# Shaping a Nanobody Interface, Swap by Swap

The target is an Hpt domain-containing protein from Clostridia.

Target sequence: MEKAKLTVAGVNLHSGMERFMNNEGLYETFLLKFPRDLNMERLRQALAEEEASLAFRVAHTLLGIAANLSMESLYEVLRPATEALREGNIALAKKLMPRVEEAYLLIIEALK

Starting nanobody, numbered sequentially along the chain: EVQLVESGGGLVQAGGSLRLSCVASGIDIDLHAMAWYRQPPGNERDWVATIFEDIIDYADSVKGRFTVSRDNAKNTLYLQMNSLEPEDTATYYCWDLLNMIWGQGTLVTVSS

The predicted pose of the binder on its target:
């Protein structure tokens, strides 16, 4: 796990360690499971199919994952997209997705 | 106000079973990473298990004997403890990783 890459990707390692009671091995275990999570893929599909209710549920789940793992940059860009989807505003959510994709991919690269 | 209340502890013979509950109030724990910790008499708190979504991890010492689960309709986290051993004697705490909040604990005593 490359701590410098994670920090650049907007993961707050101090906060994440606090959430995991300073158990670095456990925090790393849950971080390394993030690339296997399918919610980003499901979000892309739901948006392409314009299924606003499904897109919202998936975005909200991904937002919760980001919050629990202290992925702060991803959380901050995903939050307004999730709120747009709560209101059924797929057009606005799609406009926000390039920022969400960028934040997500930085994390994925840092966890390789 | 977020509050976690553990219950279900007590005295049990070695080889027996107990089910612990952790009832949350003031929040919906559906999207929260939750954990069980235990503090044996005179010792530090040890990690027991963490659950987030469908991802669960256990300490090696309890794997195969303990099962964590949740019931979101009741806003409750469970720990099913089977094949209890005297070294399982501890005060058991639930931990909300998102809010970084402990419960008050429930005492489990396993006698030989």
């Amino acid at each position: 796990m490359e701590k410098a890459k994670l920090t650049v990707a907007g993961v707050n390692l101090h906060s994440g360690m606090e959430r995991f009671m300073n158990n670095e091995g456990l925090y790393e275990t849950f971080l390394l499971k993030f690339p296997r999570d399918l919610n980003m893929e499901r979000l892309r599909q739901a948006l392409a199919e314009e299924e606003a209710s499904l897109a919202f549920r998936v975005a909200h789940t991904l937002l919760g994952i980001a919050a629990n793992l202290s992925m702060e940059s991803l959380y901050e860009v995903l939050r307004p997209a999730t709120e747009a989807l709560r209101e059924g505003n797929i057009a606005l959510a799609k406009k926000l997705m390039p920022r969400v994709e960028e934040a997500y991919l930085l994390i994925i690269e840092a966890l390789k | 106000e977020v509050q976690l209340v553990e219950s279900g502890g007590g005295l049990v013979q070695a080889g027996g079973s107990l089910r612990l509950s952790c009832v949350a109030s003031g929040i919906d724990i559906d999207l929260h990473a939750m954990a069980w910790y235990r503090q044996p008499p005179g010792n530090e708190r040890d990690w027991v298990a963490t659950i987030f979504e469908d991802i669960i991890d256990y300490a090696d010492s309890v794997k195969g004997r303990f099962t964590v689960s949740r019931d979101n309709a009741k806003n409750t986290l469970y720990l099913q403890m089977n094949s209890l051993e005297p070294e399982d004697t501890a005060t058991y705490y639930c931990w909300d990783l998102l809010n970084m909040i402990w419960g008050q604990g429930t005492l489990v005593t396993v006698s030989s």

All structures and binding effects here are computed predictions, not measurements.

## Step 1: Asp57Glu and Leu97Gly

Together, Asp57Glu in CDR2 and Leu97Gly in CDR3 are predicted to stabilize the complex greatly, and the variant becomes the parent sequence. Asp57 rests against target Phe30. Glutamate, one methylene longer, also reaches target Leu26 and Thr29 and forms a salt bridge with Lys33. Glycine gives up leucine's packing against target Arg19 and Phe20 and its backbone hydrogen bond to Arg19. Elsewhere, binder Phe52 and Glu53 gain contact with target Leu69 and Ile65, respectively. The salt bridge plausibly helps, but neither swap is tested alone.

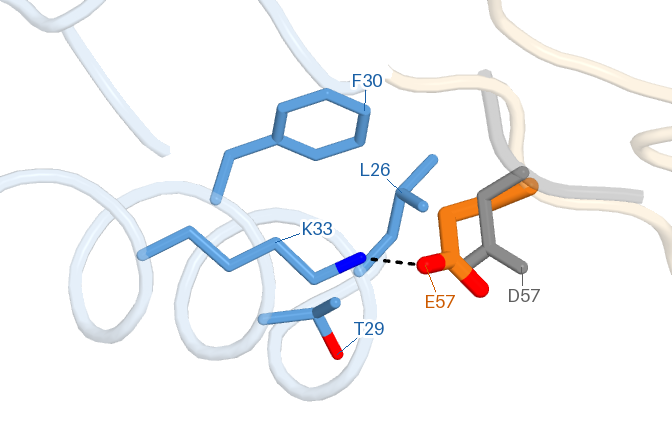
Asp57Glu, with the old side chain gray, the new one orange, and target Leu26, Thr29, Phe30 and Lys33 blue. Dashes in these pictures mark polar contacts in a single prediction; some don't hold up in repeat predictions, and the text doesn't count them.

## Step 2: Leu31Pro and Ile55Pro

With Leu31Pro in CDR1 and Ile55Pro in CDR2, predicted binding is far weaker, so both are dropped. In the parent sequence, Leu31's backbone hydrogen-bonds to target Asn68, and Ile55 lies against target Phe30 and Lys33. The variant cannot be placed reliably. Proline restricts the backbone and lacks an amide hydrogen, so either loop may be distorted.

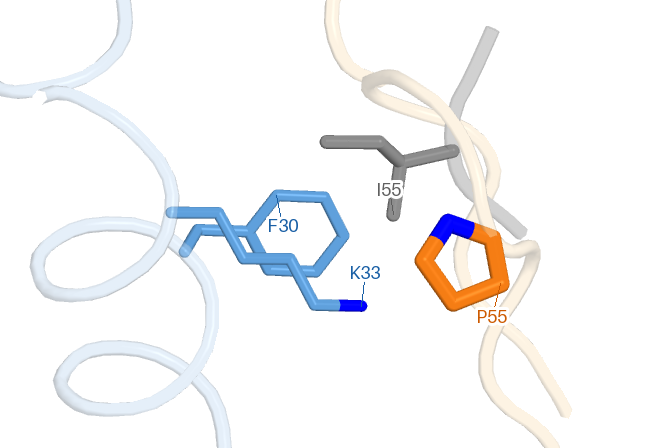
Ile55Pro, overlaid on the parent pose, with target Phe30 and Lys33.

## Step 3: Leu31Phe

Leu31Phe strengthens predicted binding and joins the parent sequence. The backbone bond to target Asn68 survives, while the ring adds contact with target His60 and Gly64. Binder Phe52 loses touch with target Leu69. A glycine leaves room on a helix surface, which may suit a flat aromatic ring.

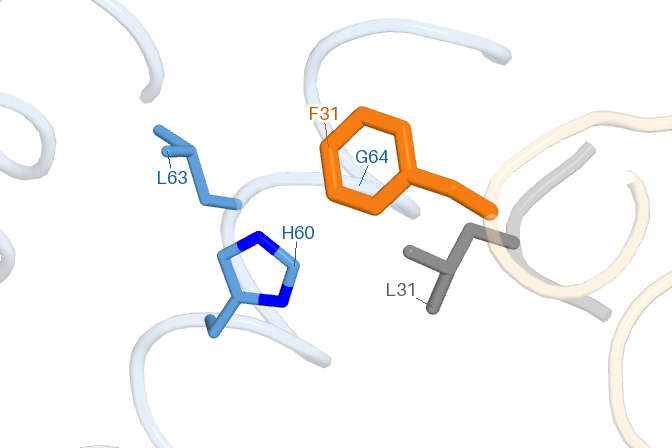
Leu31Phe with target His60, Leu63 and Gly64.

## Step 4: Asp28Glu

Asp28Glu in CDR1 is predicted to destabilize the complex greatly and is discarded. Neither side chain touches the target consistently, and binder Phe52 regains target Leu69. The contacts do not explain this loss.

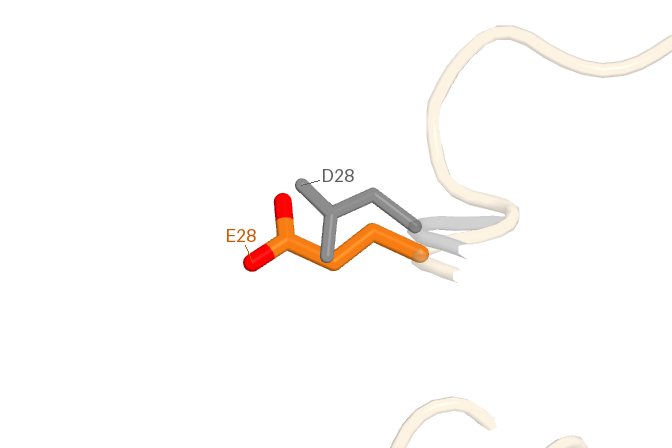
Asp28Glu, with no target residue near enough to draw.

## Step 5: Phe52Asn and Leu98Met

Pairing Phe52Asn in CDR2 with Leu98Met in CDR3 makes predicted binding much weaker, and the parent sequence stands. Phe52 sits among target Phe30, Ile65 and Asn68. Leu98 lies against target Ala67 and Asn68, its backbone hydrogen-bonded to Arg19. No dependable structure emerges for the variant. Trading a ring for a small polar group probably costs hydrophobic packing, though methionine may contribute too.

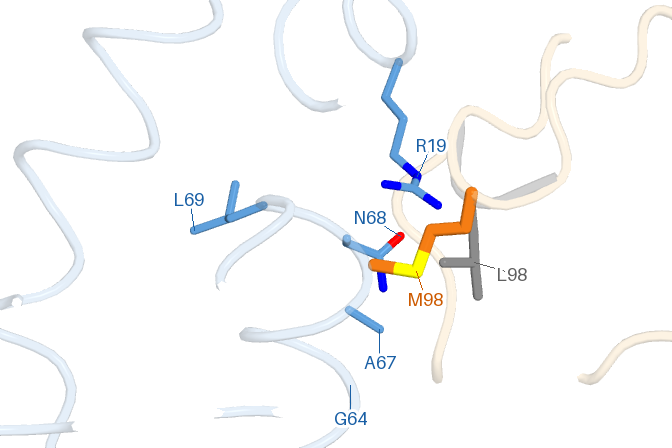
Leu98Met, overlaid on the parent pose, with target Arg19, Gly64, Ala67, Asn68 and Leu69.

## Step 6: Gly97Gln

Gly97Gln leaves predicted binding essentially unchanged, so glycine stays. Where glycine only grazes target Arg19, glutamine meets Arg19 and Phe20 and hydrogen-bonds to the backbone of target Asn68. Binder Glu53 gains target Thr61, while binder Glu57 loses target Leu26. That loss, or the cost of ordering a flexible side chain, may offset the gains.

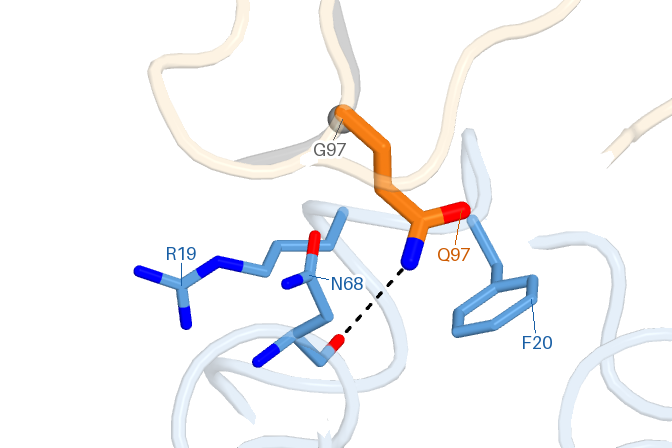
Gly97Gln with target Arg19, Phe20 and Asn68.

## Step 7: Leu98Thr

Leu98Thr sharply weakens predicted binding and is not kept. The variant's placement is too uncertain to read contacts from. Threonine is shorter and more polar than leucine, so it probably covers target Ala67 and Asn68 poorly.

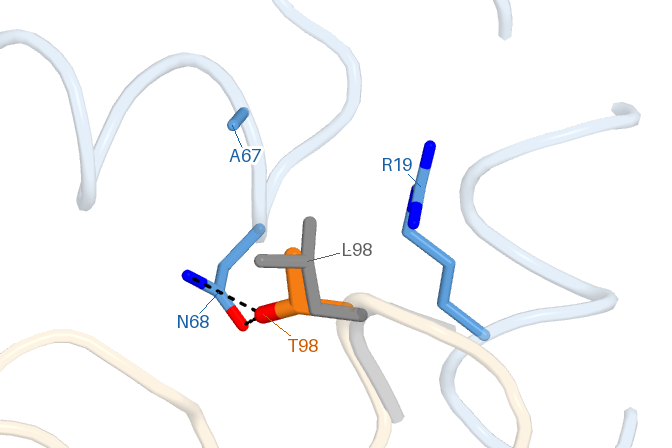
Leu98Thr with target Arg19, Ala67 and Asn68.

## Step 8: Phe52Trp and Met100Phe

Phe52Trp with Met100Phe is predicted to destabilize the complex severely, and neither is retained. In the parent sequence, Met100 of CDR3 lies along target Glu18 and Arg19. The variant has no trustworthy pose. Tryptophan may crowd Phe52's site by target Phe30 and Ile65, or a rigid ring may fit worse than flexible methionine.

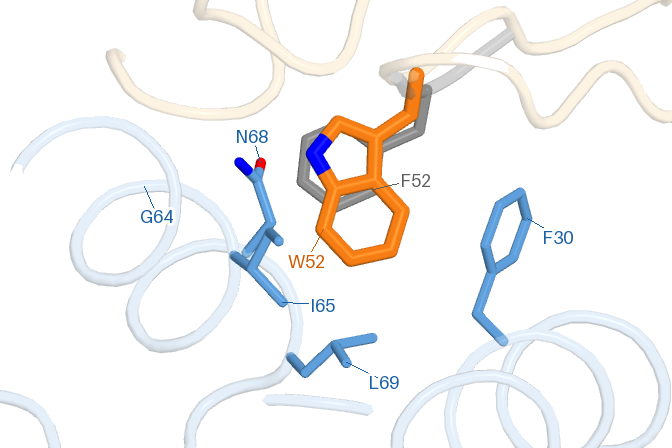
Phe52Trp with target Phe30, Gly64, Ile65, Asn68 and Leu69.

## Step 9: Leu98Ser

After Leu98Ser, predicted binding is far weaker, so leucine remains. Serine keeps the backbone bond to target Arg19 but replaces packing against target Ala67 and Asn68 with a hydrogen bond to Asn68. Binder Phe31 trades target Gly64 for Thr61, and binder Phe52 picks up target Leu69. Taken with threonine, this suggests that a small polar group cannot replace leucine's nonpolar bulk.

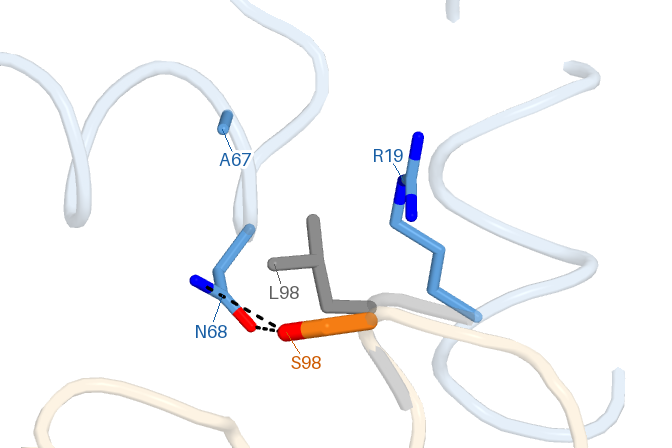
Leu98Ser with target Arg19, Ala67 and Asn68.

## Step 10: Ile55Arg

Ile55Arg brings a large predicted destabilization and is set aside. The nanobody shifts, and residue 55 leaves target Phe30 and Lys33, instead hydrogen-bonding to target Tyr75 near Arg79. Binder Trp95 also loses its packing against target Arg19. A long cation may be unwelcome beside Lys33, and even the shifted pose leaves it near a positive charge.

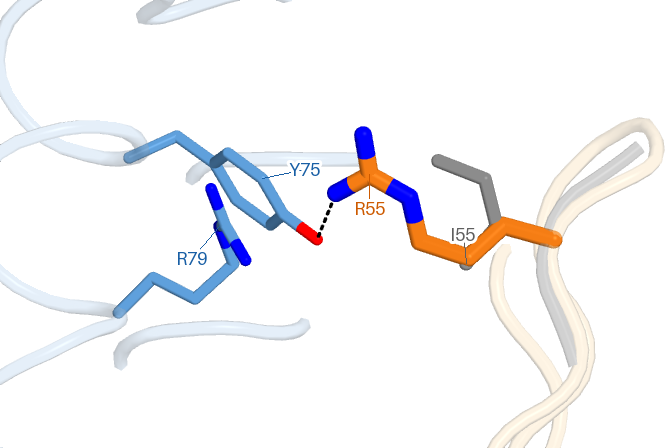
Ile55Arg, with the parent binder overlaid on the new pose, near target Tyr75 and Arg79.

## Step 11: Glu57Thr and Leu98Ile

Glu57Thr plus Leu98Ile gives much weaker predicted binding, leaving the parent sequence unchanged. The complex cannot be modelled with confidence. Threonine cannot make glutamate's salt bridge to target Lys33, and isoleucine branches nearer the backbone than leucine, perhaps fitting target Ala67 and Asn68 less well. Either swap could be responsible.

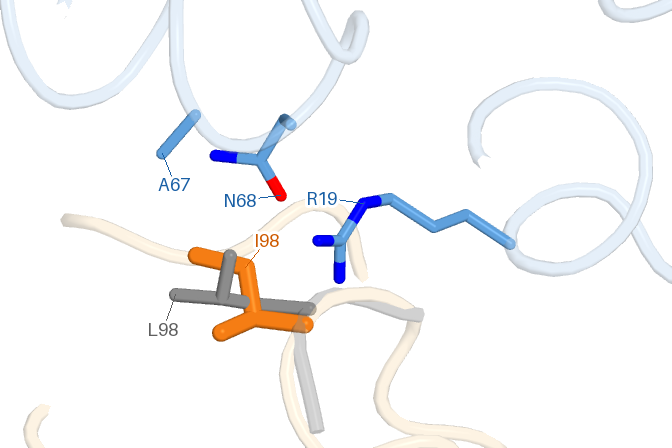
Leu98Ile with target Arg19, Ala67 and Asn68.

## Step 12: Glu53Asp and Gly97His

With Glu53Asp in CDR2 and Gly97His, predicted binding is about the same, and neither is adopted. Glu53 touches target Ile65, whereas aspartate sits near the like-charged target Asp37. Histidine adds a hydrogen bond to target Arg19's backbone and contact with Phe20. Binder Phe52 gains target Leu69, while binder Trp95 stops packing against Arg19. The effects may cancel, or each may be small.

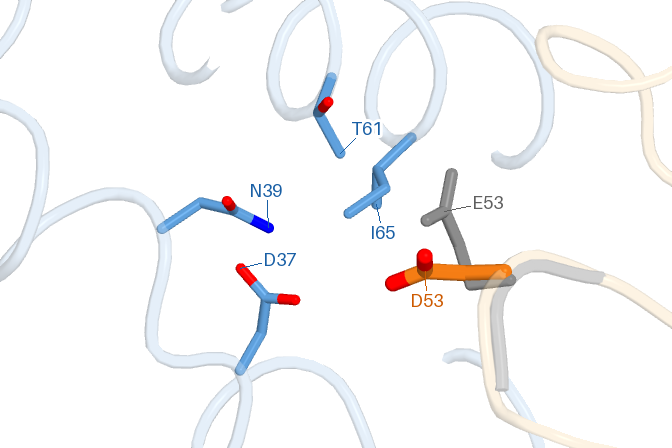
Glu53Asp with target Asp37, Asn39, Thr61 and Ile65.

## Step 13: Ala33Gly

Ala33Gly in CDR1 is predicted to destabilize the complex greatly and is rejected. The backbone bond to target Asn68 persists, but alanine's packing against that residue disappears. Binder Glu57 loses target Leu26, although binder Phe52 gains target Leu69. The methyl group probably fills useful space, and glycine may also loosen the backbone.

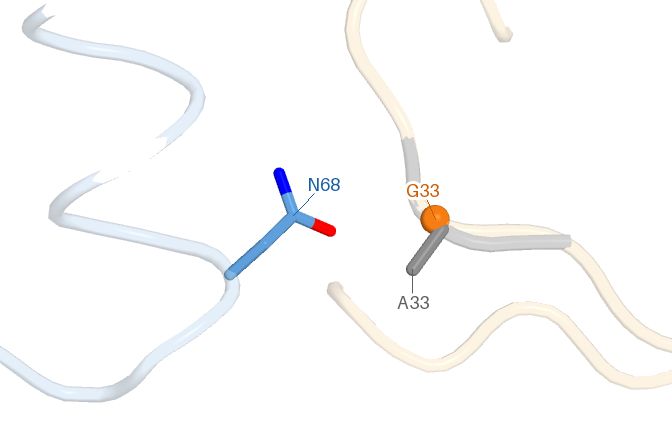
Ala33Gly with target Asn68.

## Step 14: Gly97Ser

Gly97Ser weakens predicted binding, so the parent sequence keeps glycine. Serine touches target Arg19 and hydrogen-bonds to its backbone, and binder Phe52 gains target Leu69. However, binder Phe31 exchanges target Gly64 for Thr61, and binder Ala33 loses its packing against target Asn68. The local gain may come at CDR1's expense.

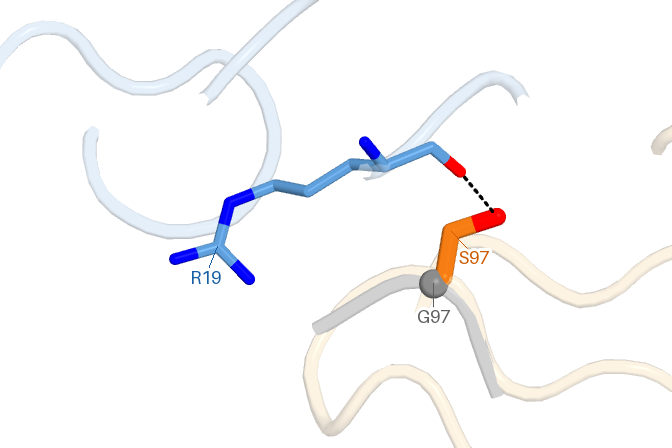
Gly97Ser with target Arg19.

## Step 15: Ala33Leu and Ile55Thr

Ala33Leu and Ile55Thr together are predicted to stabilize the complex, and both enter the parent sequence. Leucine preserves alanine's interactions with target Asn68 and extends to target Phe20. Threonine, like isoleucine, lies against target Phe30 and Lys33. Binder Phe31 loses target Gly64, and binder Glu53 approaches the like-charged target Asp37. Leucine's added hydrophobic contact is a plausible benefit, but the swaps cannot be separated.

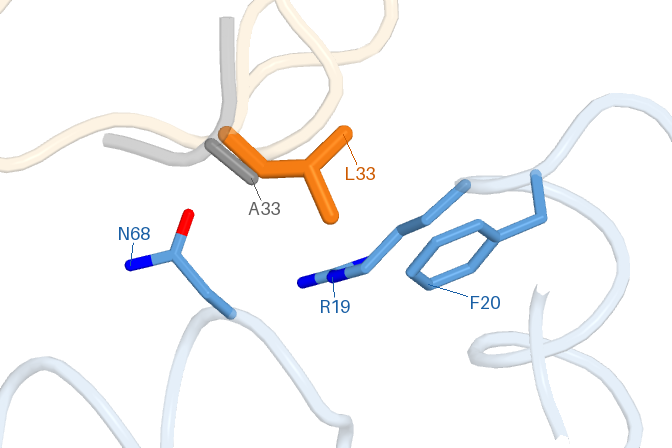
Ala33Leu with target Arg19, Phe20 and Asn68.

## Step 16: His32Tyr

His32Tyr in CDR1 yields weaker predicted binding and is not carried forward. Both side chains merely brush target Asn68, so the contacts offer no explanation.

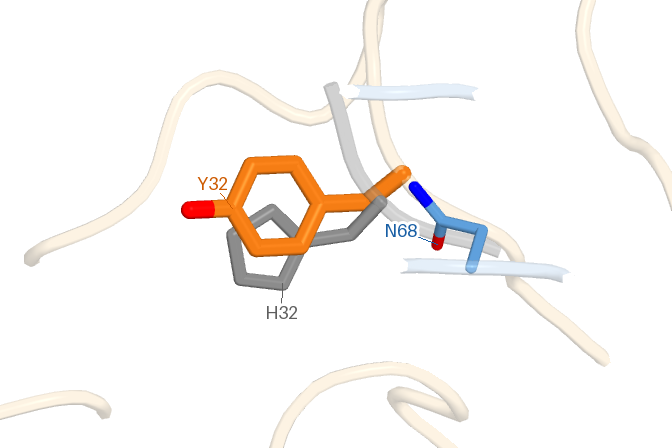
His32Tyr with target Asn68.

## What this target wants

The best design carries Leu31Phe, Ala33Leu, Ile55Thr, Asp57Glu and Leu97Gly, and its predicted binding is far stronger than the starting nanobody's.

Final sequence: EVQLVESGGGLVQAGGSLRLSCVASGIDIDFHLMAWYRQPPGNERDWVATIFEDTIEYADSVKGRFTVSRDNAKNTLYLQMNSLEPEDTATYYCWDGLNMIWGQGTLVTVSS

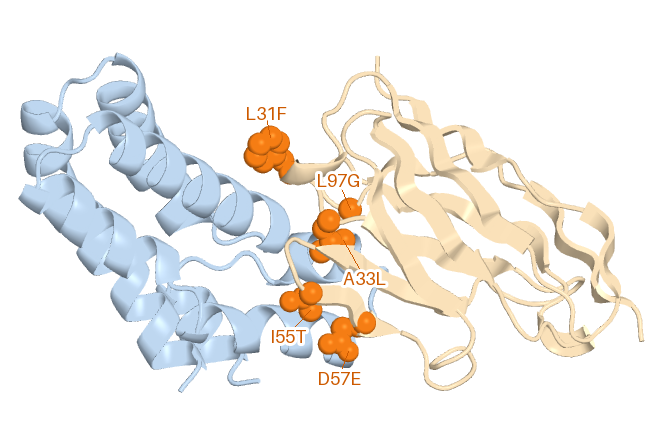
The final complex, with the target pale blue, the binder pale orange and the changed side chains as orange spheres.

The predictions favor nonpolar packing around target Asn68, alongside backbone hydrogen bonds from binder positions 31 and 33. They prefer phenylalanine at 31, a nonpolar side chain at 33, and leucine at 98, where every variant tried fares far worse.

Around target Phe30 and Lys33, the favored binder has phenylalanine at 52, a compact, uncharged isoleucine or threonine at 55, and salt-bridging glutamate at 57, though this evidence comes mostly from paired swaps. Binder Tyr37, Trp95 and Trp102 cover target Met21 in the model but are never varied, and binder Met100 lies along target Glu18 and Arg19. At binder position 97, glycine suffices.

The predictions argue against giving the binder a small polar residue at 98, glycine at 33, arginine at 55, serine at 97, or paired prolines at 31 and 55. They also favor keeping its Asp28 and His32, although neither makes much contact with the target.